Q: A histidine flanked by two others marks this site on a DinB-like domain-containing protein from Bacillales. How should we read the results for a 94-residue minibinder facing it?

Target: MQDYLFDQLRFVRQVTLHITQDIDESQADLIPEGYHNNIRWNLGHIYLVQEQFAFYHAGEPMQIPDGYRELFGSGTRPSGQTLSPPALTELRQLLSEQPDRIRERLDNRLDEVVRNPLTIHSLSLRTVREFLTLNLYHEGQHGQAIKSLKKRAEAVAR

Starting binder: SELPERVRNSPQFQRFKDFLEKNFGDKYSAERFLSVVAEAVEKGLTLNELAGYLDKHYPGPFIEAELVLEDPDEFEDIFWDLWDEVERVFEELQ

A: Every structure and binding effect here is a computed estimate that awaits experimental confirmation. Each variant is compared with the parent sequence, the best design up to that point.

Q: Would Leu67Tyr + Asp73Thr be a step backward for this binder?

A: Yes, predicted binding worsens. Leu67 nestles among the target's Ile120, Leu134, Tyr137 and His138. Tyrosine keeps those neighbours and reaches Gln141, but loses a backbone hydrogen bond to Tyr137. Thr73 meets the target's His36 as aspartate did. The larger ring may crowd the pocket, though either swap could be responsible.

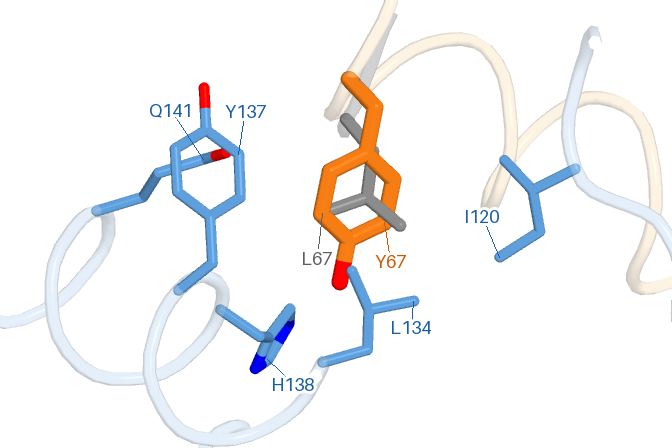
Leu67Tyr beside Ile120, Leu134, Tyr137 and His138, with the old side chain gray, the new one orange and target residues blue. In every panel, a dashed line is a polar contact in that particular model; only those that persist from model to model count as bonds in the text.

Q: If the binder carried Lys27Gln, would binding get stronger?

A: No, it is predicted to weaken. Both side chains hydrogen-bond from a binder loop to the backbone of the target's Thr119, so the contacts don't explain the loss. Lysine's charge or reach may matter.

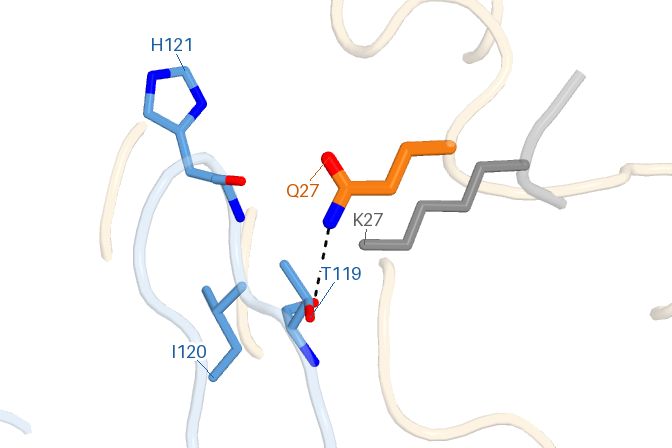
Lys27Gln near the target's Thr119, Ile120 and His121.

Q: Where does Lys56Glu + Phe79Tyr stand relative to the parent sequence?

A: Ahead in predicted binding, so both swaps are kept. Lys56 had no lasting contact, whereas Glu56 grazes the target's Arg69, plausibly a better charge match. Tyr79 rests against the target's Gly75, which phenylalanine only brushed. The credit can't be divided between them.

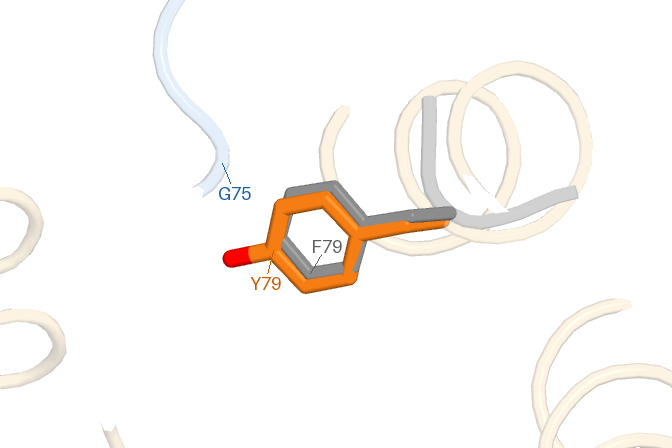
Phe79Tyr beside the target's Gly75.

Q: Would Asp73Ile set the binder back?

A: Yes, modelled binding worsens. Isoleucine makes less contact with the target's His36 than aspartate did, and the binder's Glu76 loses its hydrogen bond to that histidine. Like the threonine tried earlier, isoleucine is uncharged and branches near the backbone, which may suit this helical position poorly.

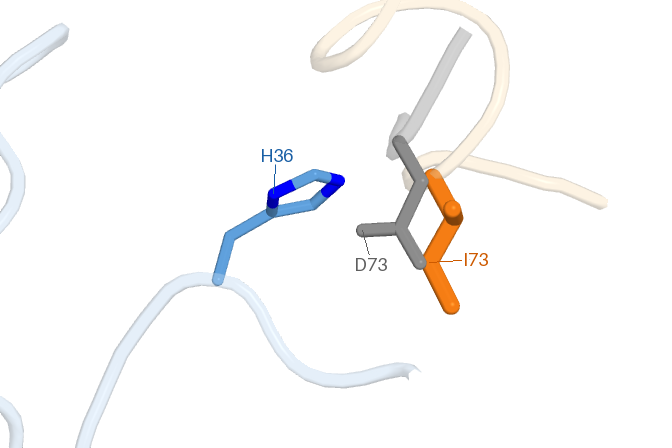
Asp73Ile beside the target's His36.

Q: Would Trp80Phe strengthen binding?

A: Yes, it is expected to, and it joins the parent sequence. Tryptophan lay against the target's His36 and Arg77 and hydrogen-bonded to the Gly75 backbone. Phenylalanine gives up that bond but contacts His36, Gly75, Thr76 and Arg77 together. The smaller ring seems to fit these loops better.

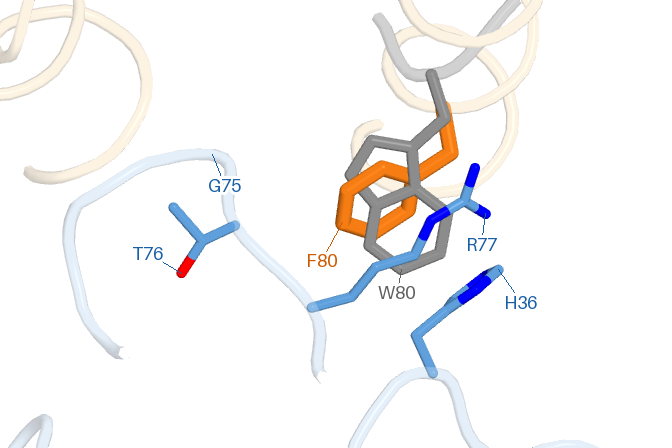
Trp80Phe among the target's His36, Gly75, Thr76 and Arg77.

Q: How does Glu66Ser compare with the parent sequence?

A: Level, by prediction, so glutamate stays. Glu66 hydrogen-bonds to the target's clustered His45, His138 and His142, while serine has only a backbone bond to Gln141. The contacts don't explain why losing that network costs so little.

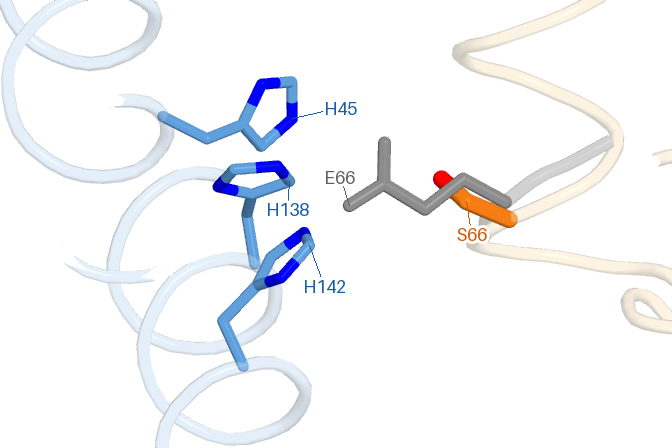
Glu66Ser facing the target's His45, His138 and His142.

Q: Would Gly52Ala + Phe80Tyr be a step backward?

A: No, the prediction is more like standing still, and neither is adopted. Alanine's methyl group firms up glycine's faint contact with the target's Arg69 and Glu70. Tyr80 keeps the target's His36 and Arg77 but trades close contact with Gly75 and Thr76 for a hydrogen bond to the Thr76 backbone. The effects may be small, or may cancel.

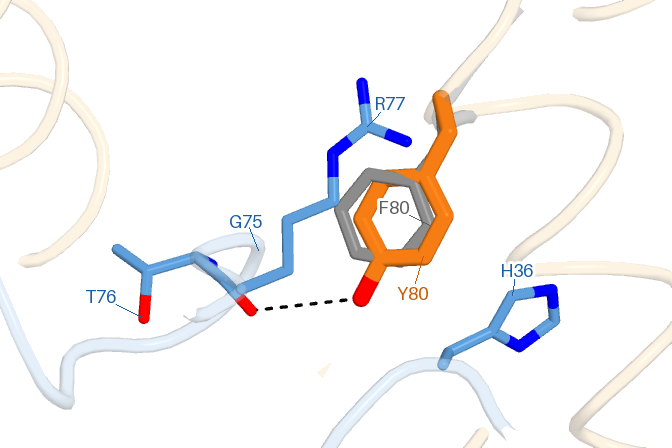
Phe80Tyr among the target's His36, Gly75, Thr76 and Arg77.

Q: With Asp55Ser + Phe62His, would the binder hold more tightly?

A: No, computed binding stays about the same, and the parent sequence stands. Ser55 loses aspartate's salt bridge to the target's Arg69 and hydrogen bond to Gln52, but still touches Gly73 and bonds to the Ser74 backbone. His62 covers the target's Ser74 and Gly75 as phenylalanine did, suggesting that another flat ring can serve.

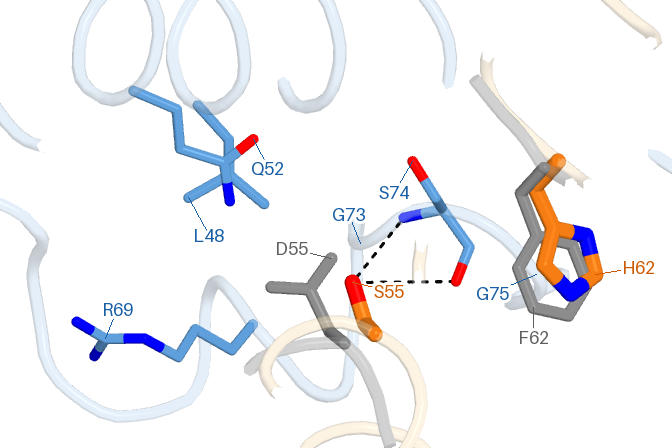
Asp55Ser and Phe62His near the target's Gln52, Arg69, Gly73, Ser74 and Gly75.

Q: Where does Phe62Trp + Glu64Lys stand?

A: Far behind in predicted binding. Trp62 still covers the target's Ser74 and Gly75. Glu64 lay against the target's Ile120 and hydrogen-bonded to the His121 backbone, but lysine only skims both, and the binder's Lys27 loses its bond to Thr119. The charge reversal looks the likelier cause, though tryptophan's bulk may contribute.

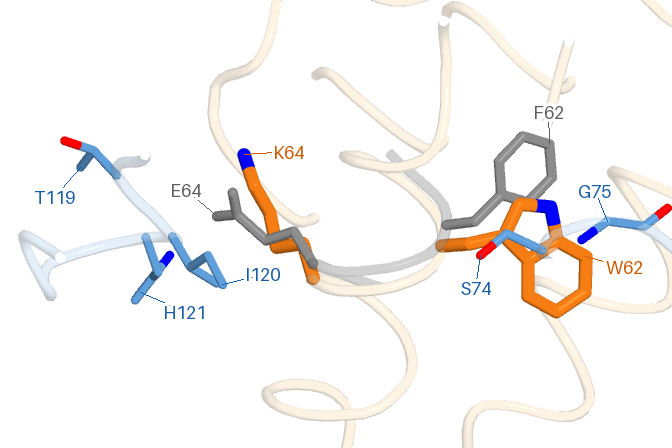
Phe62Trp and Glu64Lys near the target's Ser74, Gly75, Ile120 and His121.

Q: Would Glu64Asp be a step backward?

A: Yes, binding is predicted to worsen. Aspartate keeps the charge, the contact with the target's Ile120 and the bond to the His121 backbone, leaving no clear explanation in the contacts. Being one carbon shorter, it may reach them less comfortably.

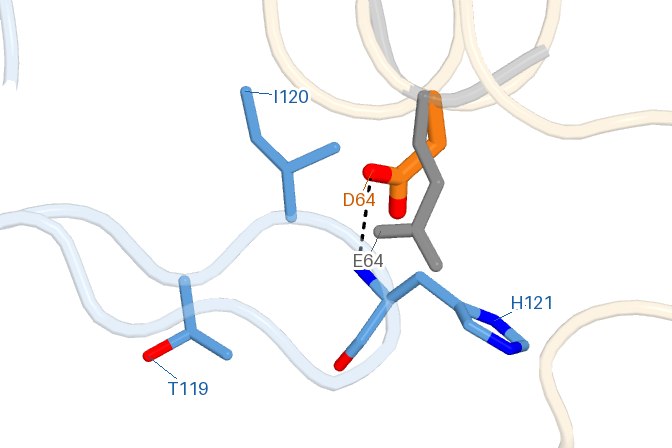
Glu64Asp near the target's Thr119, Ile120 and His121.

Q: Would Lys27Ser make binding stronger?

A: No, modelled binding weakens sharply. Serine loses the bond to the target's Thr119 backbone and only grazes His121. The whole binder shifts, and its Asp55 loses the links to the target's Gln52 and Arg69. Together with the glutamine result, this suggests that a long, positive side chain helps seat the binder.

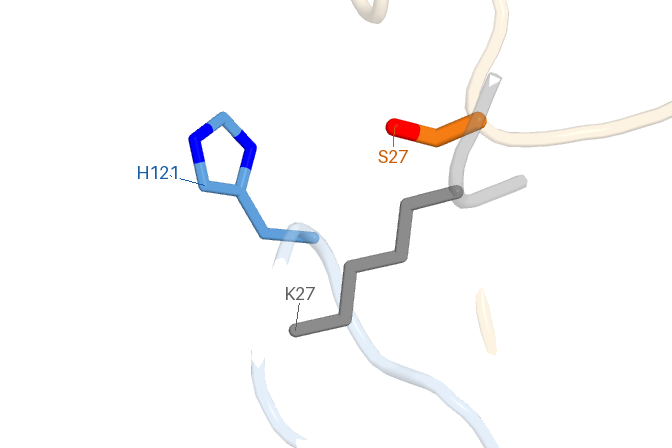
Lys27Ser near the target's His121, with the old binder laid onto the new pose.

Q: How does Asp55Ser + Phe80Asp compare?

A: It falls behind, by prediction. Ser55 again gives up the target's Gln52 and Arg69, though the binder's Glu56 now pairs with that arginine. Asp80 forms a salt bridge to the target's Arg77 but leaves His36, Gly75 and Thr76. Since Ser55 was tolerated in an earlier pair, the missing ring is the likelier cause.

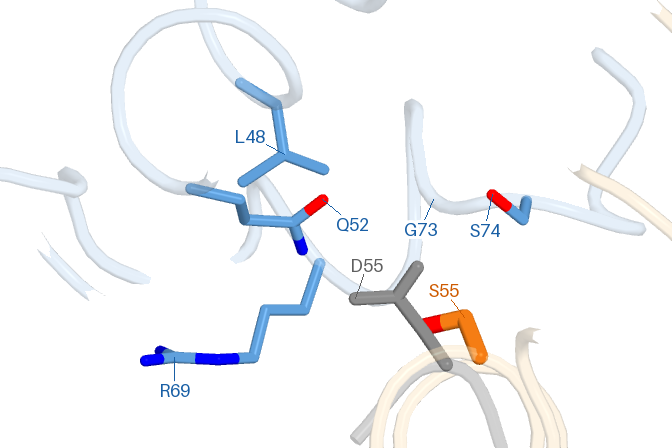
Asp55Ser near the target's Gln52, Arg69, Gly73 and Ser74.

Q: Would Phe62Glu set the binder back?

A: Yes, predicted binding is far worse. Glutamate keeps the target's Ser74 but loses Gly75, and the binder's Phe80 slips off Thr76. Glycine leaves the backbone exposed, a surface that probably suits a flat ring better than a flexible, charged side chain.

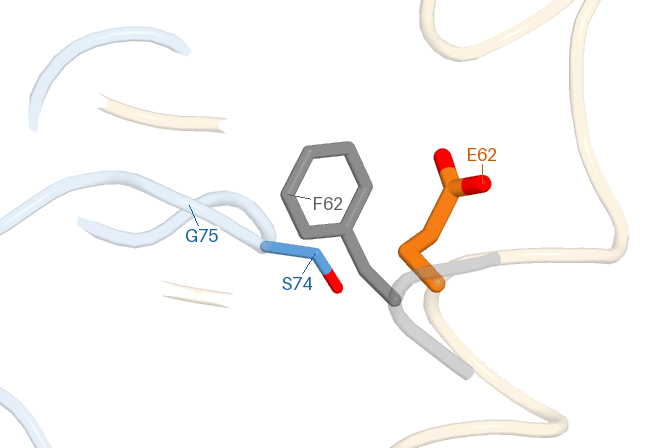
Phe62Glu beside the target's Ser74 and Gly75.

Q: If the binder carried Asn48His + Phe80Thr, would binding get stronger?

A: No, it is expected to weaken. His48 keeps the target's Leu83 and gains Glu70, but loses asparagine's hydrogen bond to Thr82. Thr80 touches only the target's Arg77. This fits a preference for a ring at position 80, although either swap could contribute.

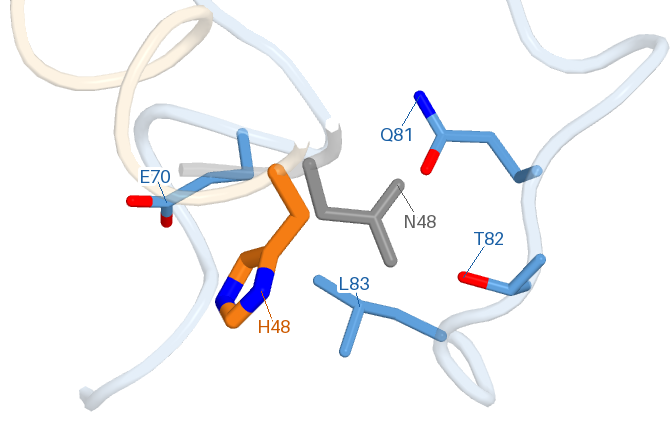
Asn48His near the target's Glu70, Thr82 and Leu83.

Q: Where does Glu49Lys + Asp84Asn stand?

A: Level in computed binding, so neither is carried forward. Lys49, like glutamate, only brushes the target's Glu70, despite the complementary charge. Asn84 loses aspartate's salt bridge to the target's Arg77. These charges may matter little, or the swaps may offset each other.

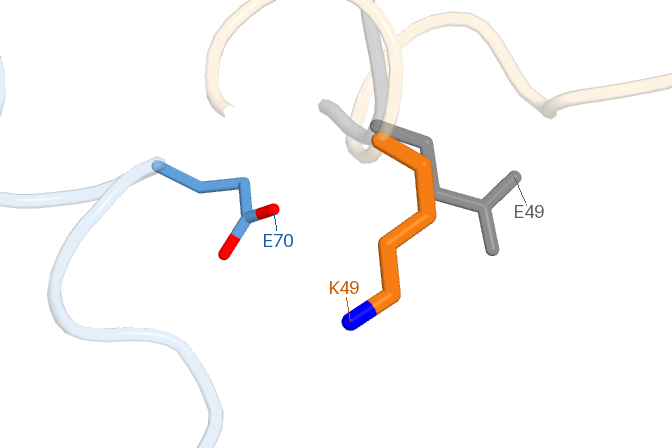
Glu49Lys near the target's Glu70.

Q: Would Leu47Ile + Gly60Glu be a step backward?

A: No, a predicted step forward, and both enter the parent sequence. Neither residue at position 47 makes lasting contact with the target. Gly60 made none either, but Glu60 leans on the target's Leu118. That contact may help, as may replacing a flexible glycine in a helix, but an internal effect of Ile47 remains possible.

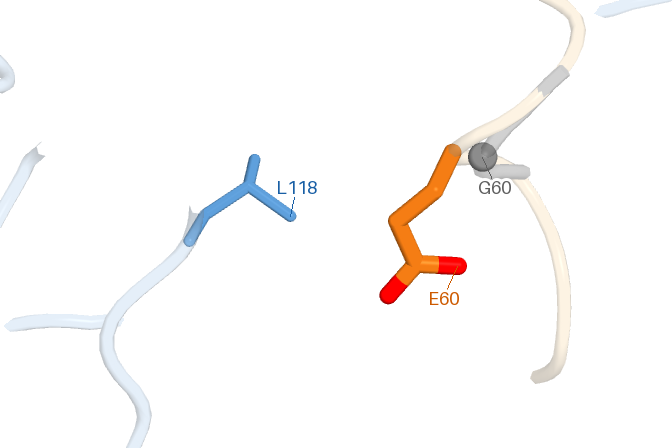
Gly60Glu beside the target's Leu118.

Q: Would Gly52Arg + Glu64Trp strengthen binding?

A: No, predicted binding is far weaker, and the binder finds no reliable placement, so its new contacts are unknown. Gly52 sat near the target's Arg69 and Glu70, and Glu64 engaged Ile120 and His121. Either bulky replacement might disrupt the fit.

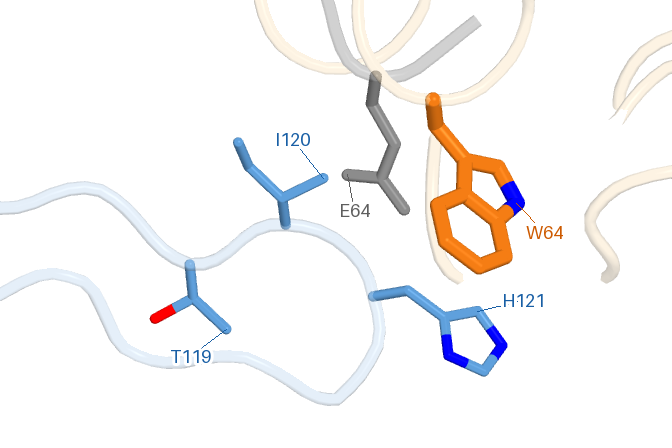
Glu64Trp near the target's Thr119, Ile120 and His121, in an uncertain pose.

Q: Which design comes out best overall?

A: The one carrying Leu47Ile + Lys56Glu + Gly60Glu + Phe79Tyr + Trp80Phe. It is predicted to bind far better than the starting binder, and its interface is modelled with confidence.

Final binder: SELPERVRNSPQFQRFKDFLEKNFGDKYSAERFLSVVAEAVEKGLTINELAGYLDEHYPEPFIEAELVLEDPDEFEDIYFDLWDEVERVFEELQ

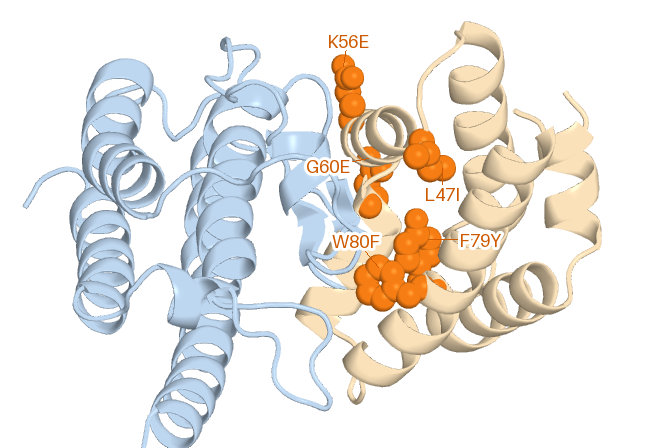
The final complex, with the target pale blue, the binder pale orange and side chains that differ from the start as orange spheres.

Q: What does this target want from a binder?

A: The predictions favor flat rings over the target's loop from Ser74 to Arg77: phenylalanine at binder position 80 and phenylalanine, or perhaps histidine, at 62. They favor Lys27 and Glu64 for the backbone around the target's Thr119 to His121, where even similar replacements fare worse. Aspartate is preferred to isoleucine at 73, and Leu67 occupies the pocket by the target's Leu134 and Tyr137.

The binder's Ile47, Glu56, Glu60 and Tyr79 are favored too, though only as parts of paired swaps. Its Glu66 looks replaceable despite bonding to the histidine cluster, and the salt bridges from Asp55 and Asp84 may be dispensable.

The predictions argue against shortening binder residues 27 or 64 and against an acid at 62. With less certainty, they also discourage lysine or tryptophan at 64, tyrosine at 67 and small polar side chains at 80.